Predicted effects of antibody edits at the surface of a YdcH family protein

The surface covered by the binder, an antibody Fv, comprised a helical face and an N-terminal loop of a YdcH family protein from Roseobacteraceae. All structures and binding outcomes described here were computed, and none came from an experiment.

Target sequence: MTTMPARLRTGLPSKVAQLRRRRQQLAEQINTELRRPAPCGVALKRLKRQRLRLKDQIAYYSALLANSERSRKPVSAS

Starting design: VH: EVKLEESGGGLVQPGGSMKLSCAASGFFFEDYTMDWVRQSPEKGLEWVAEIELKTHNYATNYAESVKGRFTISRDDSRSVVYLQMNNLKPEDTGIYYCTGFPPPYWGQGTTLTVSS VL: DIVLTQSPASLAVSLGQRATISCRASESVKLGGIDWLNWFQQKAGQPPKFLIYAASNRASGVPARFSGSGSGTDFSLIIHPVEEDDTAVYFCQQLAKIPYTFGGGTKLEIK

Backbone model:
């Protein structure tokens, strides 16, 4: 029995973790550029745009994961 | 800014062939499943094809109406997705959108007209 | 194939009021505890714009006056309060099963 649609074969926790690691790597790249004697404005703009898109992906998968967890454990504290 | 630009549409006779291209920028293209979706007054929005990530061996899926005639492919180094369309029929007429997932991003579309 | 039936086909709503658009699926779109149902907005001459995913989650940048509800086979898009900028056609889409399918659309006009 399939528990996820075909286009999301990778499990949600694993995908979120992967994207968070990429986010950390991107933050390090931005910090490295900022520490250069003459930081490149074009490079920084590109890296910050990539960070924005990665944030959107993380938000998407995190929301799906939260939906999945609430569906499996609907515990109400009245 | 995410940008998806389709090109290659136009007028073609039934039985003809056409190849669409979609150039992508502003995101990590290799992390996105890419699709083609078409729109016509007669059928509305209709999913056509998808191509998965490299980590899923670029697996493809097609709508039944286009299987055997259409081929989706991607070039991650150039950030481009393609749709090769053979043996075109009048019912293939429409606006073809390139889309990325997730979250969904849509291009502006390119128009294909299949008519005698 | 999962058929998505939208109703009404069109509606006219006064500025500031509530618009409710229905989408019914021919079979459940729930997999892994998630309702795989999206909503899109399409203005004349433009491609669809992503609004809602997994039935009720707003996409980035979508105003709070857009909300989604429902589960399984019956879903609603609610726009409250309706603004003039909301004139568009609205589509539901399912991602539960290939082929991915769309509803026929609902045209919203502001009176």
């Amino acid at each position: 029995m399939t528990t996820m649609p075909a286009r999301l074969r990778t499990g949600l926790p694993s995908k979120v973790a992967q994207l968070r690691r990429r986010r950390q790597q991107l933050a390090e790249q931005i910090n490295t550029e900022l520490r250069r004697p003459a930081p490149c404005g074009v490079a920084l703009k590109r890296l910050k745009r990539q960070r924005l898109r990665l944030k959107d992906q993380i938000a998407y998968y995190s929301a799906l994961l939260a939906n999945s967890e609430r569906s499996r454990k609907p515990v109400s504290a009245s | 800014e995410v940008k998806l630009e389709e090109s290659g549409g136009g007028l073609v006779q039934p039985g003809g062939s056409m190849k669409l291209s979609c150039a992508a920028s502003g995101f990590f293209f290799e992390d996105y499943t890419m699709d083609w979706v078409r729109q016509s007054p007669e059928k509305g929005l209709e999913w056509v094809a998808e191509i998965e990530l490299k980590t899923h061996n670029y697996a493809t899926n097609y709508a039944e109406s286009v299987k055997g005639r259409f081929t989706i492919s991607r070039d991650d180094s150039r950030s481009v997705v393609y749709l090769q369309m053979n043996n075109l029929k009048p019912e293939d007429t429409g606006i073809y959108y390139c889309t990325g997932f997730p979250p969904p991003y849509w291009g502006q579309g390119t128009t294909l007209t299949v008519s005698s | 194939d999962i058929v998505l039936t939208q109703s009404p086909a069109s509606l006219a709503v006064s500025l500031g009021q509530r618009a409710t658009i229905s989408c019914r699926a021919s079979e459940s779109v729930k997999l892994g505890g998630i309702d795989w149902l999206n909503w899109f907005q399409q203005k004349a001459g433009q491609p669809p714009k992503f609004l809602i995913y997994a039935a009720s989650n707003r996409a980035s940048g979508v105003p709070a006056r857009f909300s989604g509800s429902g589960s399984g086979t019956d879903f609603s898009l609610i726009i409250h309060p309706v603004e003039e900028d909301d004139t568009a056609v609205y589509f539901c889409q399912q991602l539960a099963k290939i082929p991915y399918t769309f509803g026929g659309g609902t045209k919203l006009e502001i009176k």

Numbering ran sequentially along each chain. Binder residues are labelled heavy or light, and all others belong to the target. Initially, heavy Asp35 and heavy Glu50 formed salt bridges with Arg7, the heavy CDR-H3 loop lay against Gln57 and Tyr60, and the light chain covered Pro5 and Leu64.

The first variant had glutamine in place of heavy Pro103, arginine in place of light Lys30 and phenylalanine in place of light Tyr53. The prediction was that these edits might render the binder more potent than the starting design. The glutamine still touched Asp56 but exchanged Gln57 for Tyr60, and the arginine grazed Ser71. The phenylalanine retained the tyrosine's packing on Tyr60, Ala63 and Leu64, a patch suited to a nonpolar ring. These small shifts did not clearly explain the gain. All three edits were carried forward as the running best.

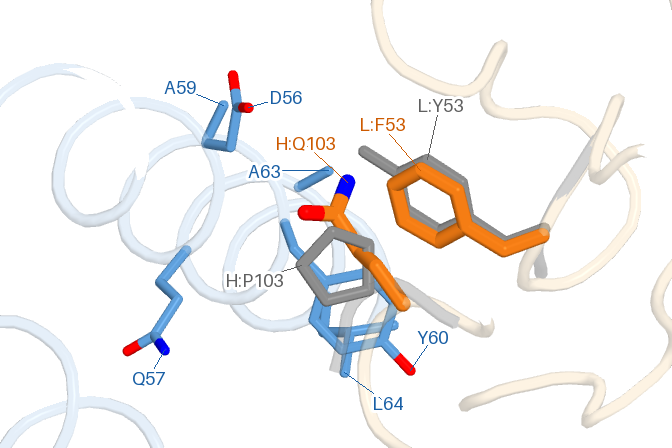
Phenylalanine in place of light Tyr53 and glutamine in place of heavy Pro103 near Asp56, Tyr60 and Leu64, with old side chains gray, new ones orange and target residues blue. Dashes in these pictures mark polar contacts in a single prediction; some don't hold up in repeat predictions, and the text doesn't count them.

With phenylalanine in place of heavy Tyr32, glutamate in place of heavy Tyr105 and glutamine in place of light Ile98, predicted binding got worse. The phenylalanine packed more closely on Gln57, but the glutamate lost a faint contact with Arg53 and the glutamine gave up the isoleucine's packing on Pro5. Losing that nonpolar contact may have contributed.

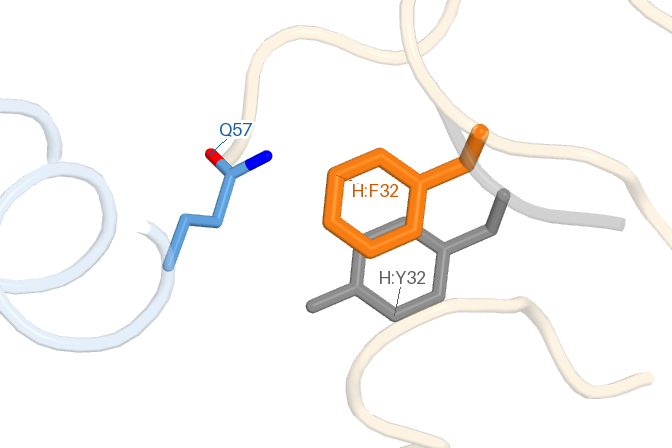
Phenylalanine in place of heavy Tyr32, beside Gln57.

The variant with aspartate in place of heavy Gly26, methionine in place of heavy Asp31 and phenylalanine in place of light Leu31 fell sharply in predicted affinity. The methionine lay against Gln18 and could not replace the former salt bridge to Arg22, while the phenylalanine largely lost the leucine's contact with Met4. New salt bridges, from heavy Asp26 to Arg49 and heavy Glu30 to Arg22, apparently did not compensate.

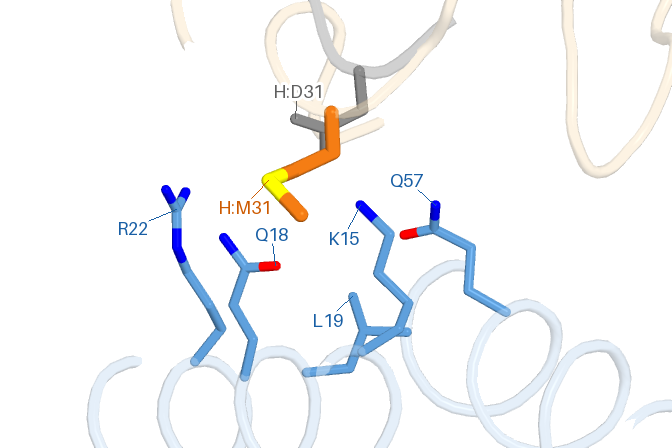
Methionine in place of heavy Asp31, near Gln18, Leu19 and Arg22.

For asparagine in place of heavy His56, threonine in place of heavy Gln103 and tyrosine in place of light Phe53, the computed outlook was roughly neutral. The asparagine brushed Arg9, and the threonine kept Tyr60 but released Asp56. The restored tyrosine hydrogen-bonded to the Ala59 backbone while losing Leu64. Gains and losses may have cancelled, and the running best stood.

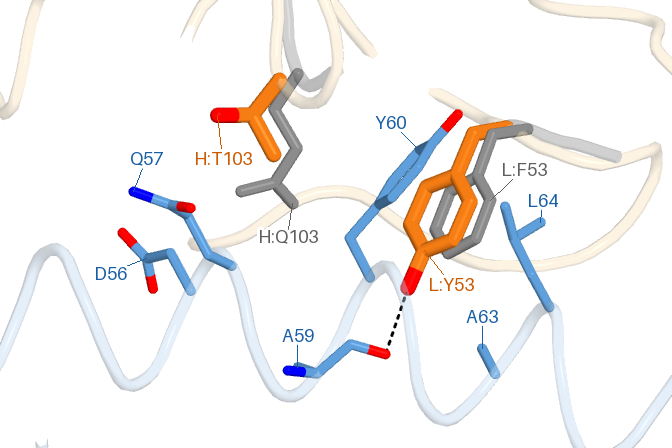
Tyrosine in place of light Phe53 and threonine in place of heavy Gln103, near Asp56, Ala59, Tyr60 and Leu64.

Once phenylalanine was put in place of heavy Tyr32, proline in place of heavy Tyr105 and valine in place of light Tyr100, the modelled interaction was severely undermined. The phenylalanine again packed on Gln57, and the proline, like its predecessor, only skimmed Arg53. Light Tyr100 had packed on Pro5 and Arg7 and hydrogen-bonded to the latter. Valine, short and without a hydroxyl, hardly reached Arg7, a plausible source of the loss.

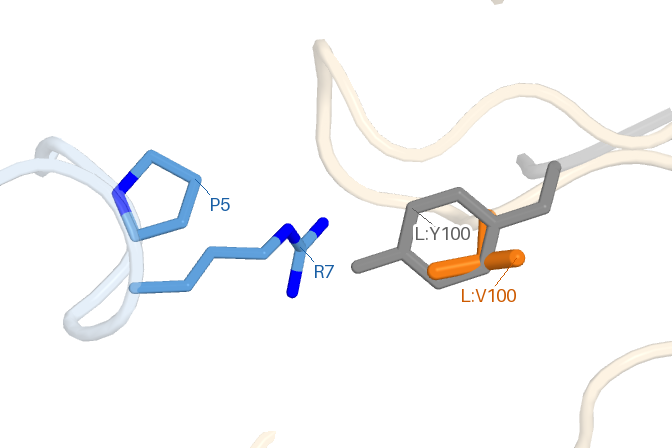
Valine in place of light Tyr100, beside Pro5 and Arg7.

Histidine in place of heavy Phe28, serine in place of light Asn57 and phenylalanine in place of light Tyr100 were predicted to render the binder far less potent. The complex could not be modelled reliably, leaving only the old contacts as a guide. Heavy Phe28 had rested on Gln50, Arg53 and Leu54, and light Asn57 on Ala63. Phenylalanine also lacked the hydroxyl with which light Tyr100 could hydrogen-bond to Arg7.

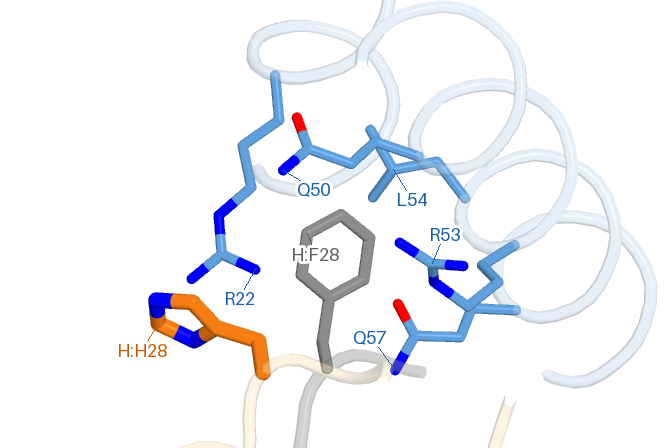
Histidine in place of heavy Phe28, near Gln50, Arg53 and Leu54.

When it came to valine in place of heavy Phe27, phenylalanine in place of heavy Tyr32 and glycine in place of light Phe53, expected binding got much worse. No dependable placement emerged. The edits removed one ring from Arg53 and another from Tyr60, Ala63 and Leu64, where glycine probably left a gap. Heavy Tyr32 had only grazed Gln57.

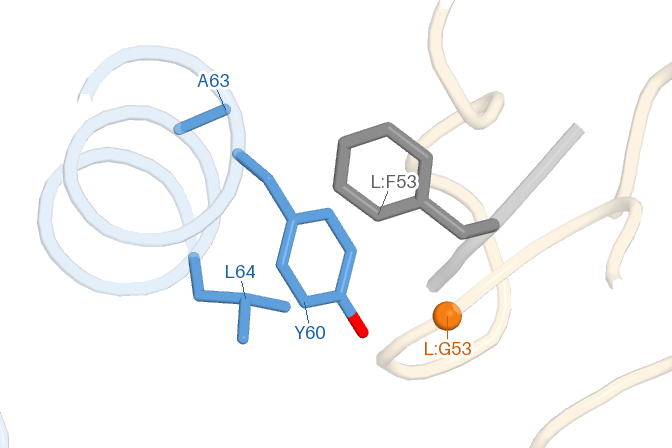
Glycine in place of light Phe53, near Tyr60, Ala63 and Leu64.

The variant carrying glycine in place of heavy Phe101, aspartate in place of light Gly33 and isoleucine in place of light Leu95 had greatly decreased predicted affinity. Its position on the target was uncertain. Heavy Phe101 had covered Arg7 and Leu8, which glycine could not do. Light Gly33 had lain near Ser68 and light Leu95 near Arg7, so crowding from added bulk or altered branching was also possible.

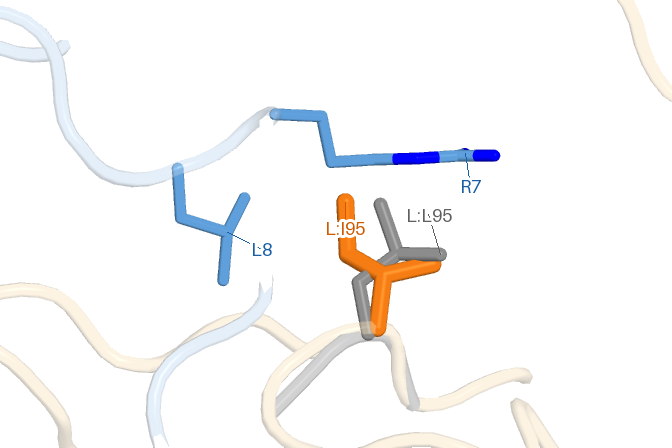
Isoleucine in place of light Leu95 near Arg7 and Leu8, with the variant laid onto the earlier design's pose.

For glutamate in place of heavy Leu53, asparagine in place of heavy His56 and asparagine in place of heavy Pro102, the computed outlook was favorable. Neither the leucine nor the histidine had held a stable contact. Heavy Glu53 now formed a salt bridge with Lys15 and a hydrogen bond with Gln18, and heavy Asn56 bonded to the Arg7 backbone and packed on Arg9. Where proline had only packed on Tyr60 and Tyr61, heavy Asn102 kept Tyr60 and hydrogen-bonded to Gln57 and Tyr61. Heavy Asp31 also gained hydrogen bonds to Lys15 and Gln18, although heavy Phe28 left Gln50 and Leu54. Better polar pairing probably explained the gain, but no edit was isolated. This variant became the running best.

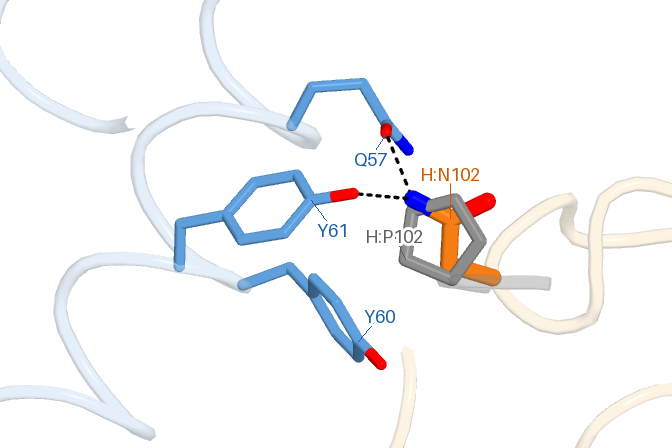
Asparagine in place of heavy Pro102, beside Gln57, Tyr60 and Tyr61.

With tyrosine in place of heavy Phe28, asparagine in place of heavy Asp31 and lysine in place of heavy Pro104, the modelled interaction was greatly weakened. The tyrosine kept Arg22 but traded Leu26 for Leu54, and the lysine abandoned the proline's contact with Arg53. The asparagine retained only a backbone hydrogen bond to Lys15, losing Gln18, Leu19 and the Arg22 salt bridge. As with methionine earlier, this suggested that the negative charge mattered.

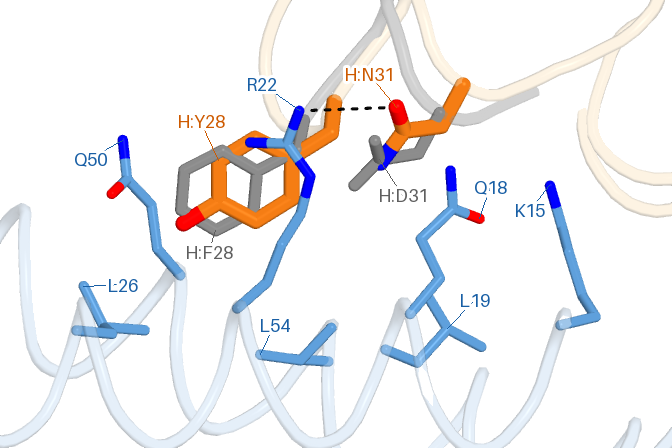
Tyrosine in place of heavy Phe28 and asparagine in place of heavy Asp31, near Gln18, Arg22, Leu26 and Leu54.

Serine in place of heavy Thr55, serine in place of light Gly32 and valine in place of light Ala54 were expected to leave the binder much less potent. Heavy Ser55 gained a hydrogen bond to Thr10, and the valine packed on Leu64. However, light Ser32 lost the glycine's backbone hydrogen bonds to Thr3 and Ser68, perhaps because these required a conformation that glycine adopts more easily.

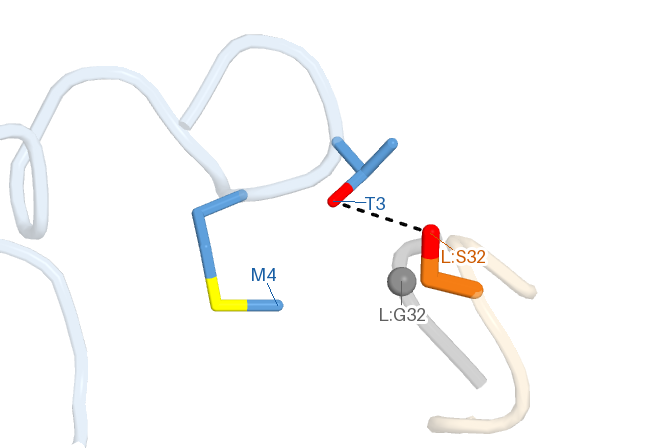
Serine in place of light Gly32, near Thr3 and Met4.

As for tyrosine in place of heavy Glu53, threonine in place of heavy Asn102 and valine in place of light Leu31, predicted binding deteriorated markedly. The uncharged tyrosine forfeited the bonds to Lys15 and Gln18. The threonine engaged Met4 and Tyr61 but lost Gln57 and Tyr60, while the valine left Thr3, Met4 and Pro5 and merely brushed Arg9. Together these changes suggested that the binder had shifted.

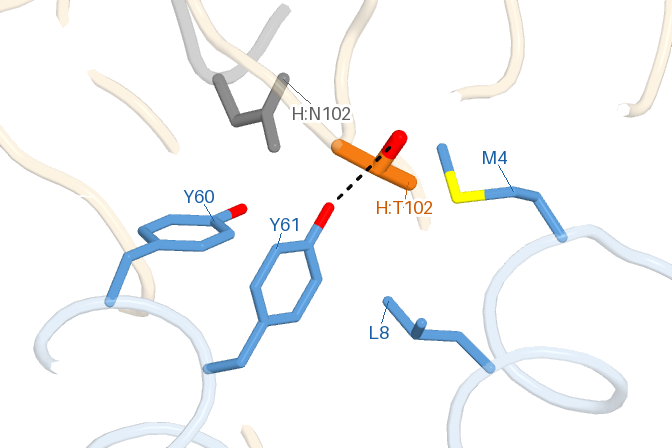
Threonine in place of heavy Asn102 near Met4, Tyr60 and Tyr61, with the old binder laid onto the new pose.

The variant with serine in place of heavy Tyr32, threonine in place of heavy Asn102 and arginine in place of light Ser60 showed decreased computed affinity. The serine lost the ring's packing on Leu19 and most of its contact with Gln57. The threonine rested on Tyr60 and Tyr61 without the asparagine's hydrogen bonds. The arginine turned a hydrogen bond with Asp56 into a salt bridge, apparently too little compensation.

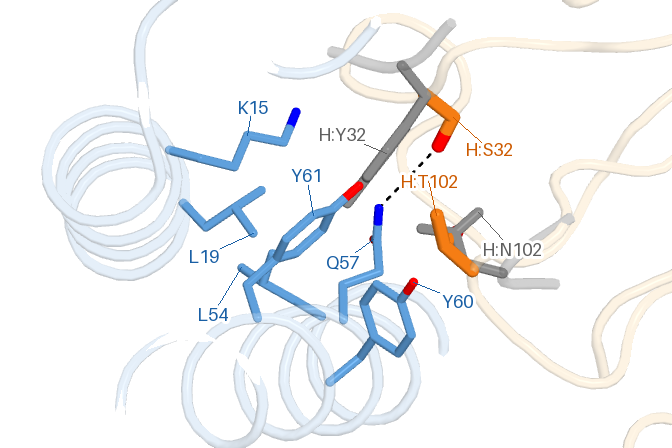
Threonine in place of heavy Asn102 and serine in place of heavy Tyr32, near Leu19, Gln57, Tyr60 and Tyr61.

For isoleucine in place of heavy Phe101, arginine in place of light Phe53 and glycine in place of light Ala54, the predicted outlook was strongly negative. The modelled complex was too uncertain to interpret. The rings had covered Arg7 and the Tyr60, Ala63 and Leu64 patch, respectively, and a charged arginine probably suited that patch poorly. The alanine had only skirted Leu64 and Asn67.

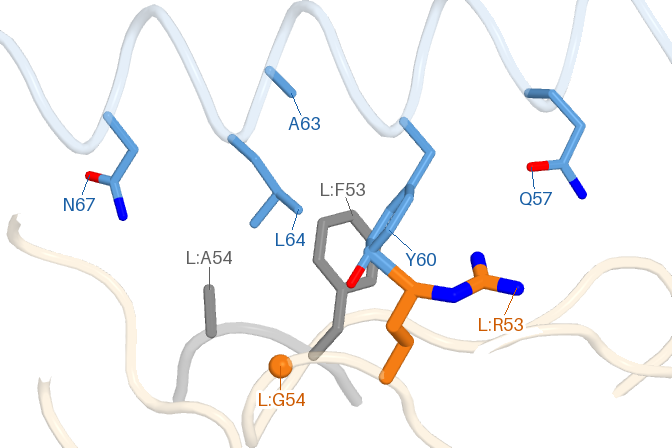
Arginine in place of light Phe53 and glycine in place of light Ala54, near Tyr60, Ala63, Leu64 and Asn67.

Once methionine was placed at both light Trp36 and light Ile98, with arginine in place of light Tyr100, the computed interaction was badly undermined. No trustworthy arrangement was found. The tryptophan had spanned Pro5, Leu8 and Leu64, an area that slender methionine was unlikely to cover. The other two residues had made marginal contacts with Ala6 and Arg7, although the new arginine might have repelled Arg7.

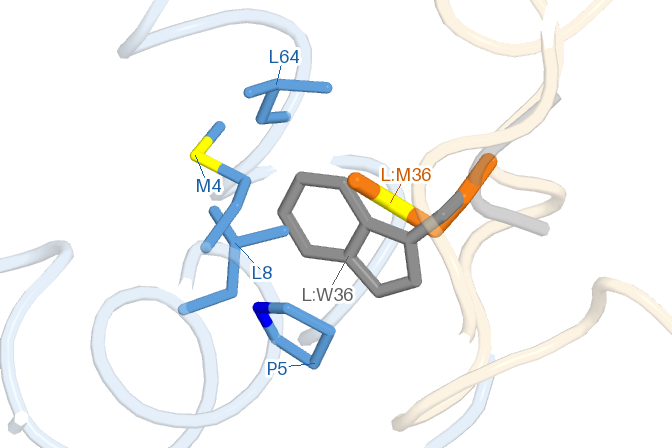
Methionine in place of light Trp36, near Pro5, Leu8 and Leu64.

Alanine in place of heavy Phe28, isoleucine in place of heavy Glu50 and aspartate in place of light Leu95 were predicted to render the binder far less potent. The alanine kept Arg22 but lost Leu26. The isoleucine packed on Arg7 without the glutamate's salt bridge, while the aspartate formed a new one where leucine had scarcely touched. Moving the charge may not have reproduced the original geometry, although the smaller side chain at heavy position 28 could also have contributed.

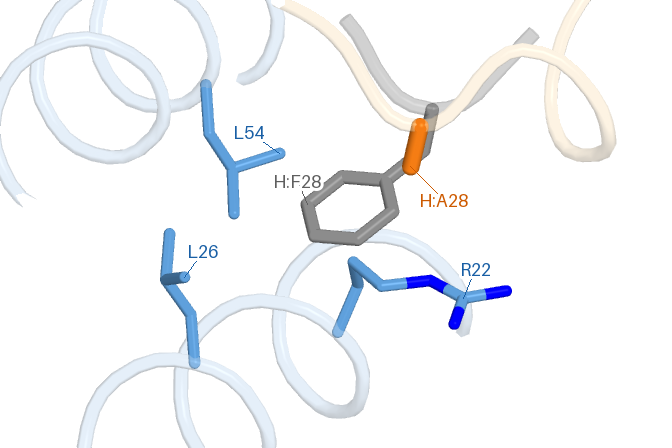
Alanine in place of heavy Phe28, near Arg22, Leu26 and Leu54.

The best design overall carried heavy Glu53, Asn56, Asn102 and Gln103, with light Arg30 and Phe53. It was predicted to bind far better than the starting design, with moderate confidence in its interface.

Final design: VH: EVKLEESGGGLVQPGGSMKLSCAASGFFFEDYTMDWVRQSPEKGLEWVAEIEEKTNNYATNYAESVKGRFTISRDDSRSVVYLQMNNLKPEDTGIYYCTGFNQPYWGQGTTLTVSS VL: DIVLTQSPASLAVSLGQRATISCRASESVRLGGIDWLNWFQQKAGQPPKFLIFAASNRASGVPARFSGSGSGTDFSLIIHPVEEDDTAVYFCQQLAKIPYTFGGGTKLEIK

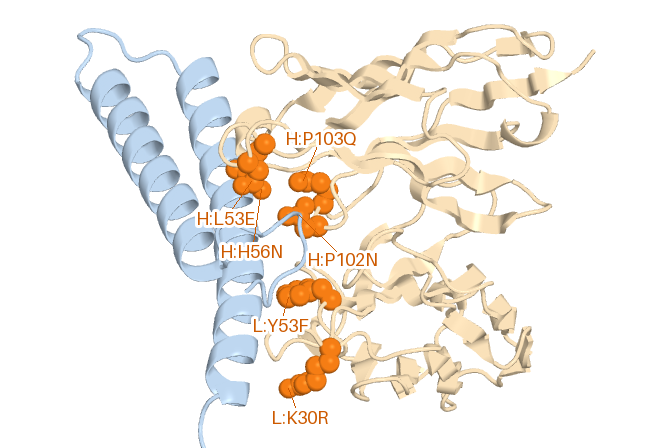
The whole final complex, with the target pale blue, the binder pale orange and side chains differing from the start as orange spheres.

Because edits were always combined, preferences at single positions remained inferences. The predictions favored acidic side chains facing the target's basic residues: heavy Asp35 and Glu50 at Arg7, heavy Glu52 at Arg9, heavy Glu53 at Lys15, and heavy Glu30 and Asp31 at Arg22. They also favored hydrogen-bonding amides, with heavy Asn102 at Gln57 and Tyr61 and heavy Asn56 at the Arg7 backbone.

Aromatic rings were preferred at heavy position 28 against Arg22 and Leu26, heavy 32 against Leu19, heavy 101 against Arg7, light 36 across Pro5, Leu8 and Leu64, and light 53 against Tyr60, Ala63 and Leu64. Near the target's N-terminal loop, the predictions favored retaining light Leu31, Gly32 and Tyr100. They argued against neutralizing the contacting acids, shrinking the rings, placing charge on the nonpolar patch, or giving up established contacts for a new salt bridge.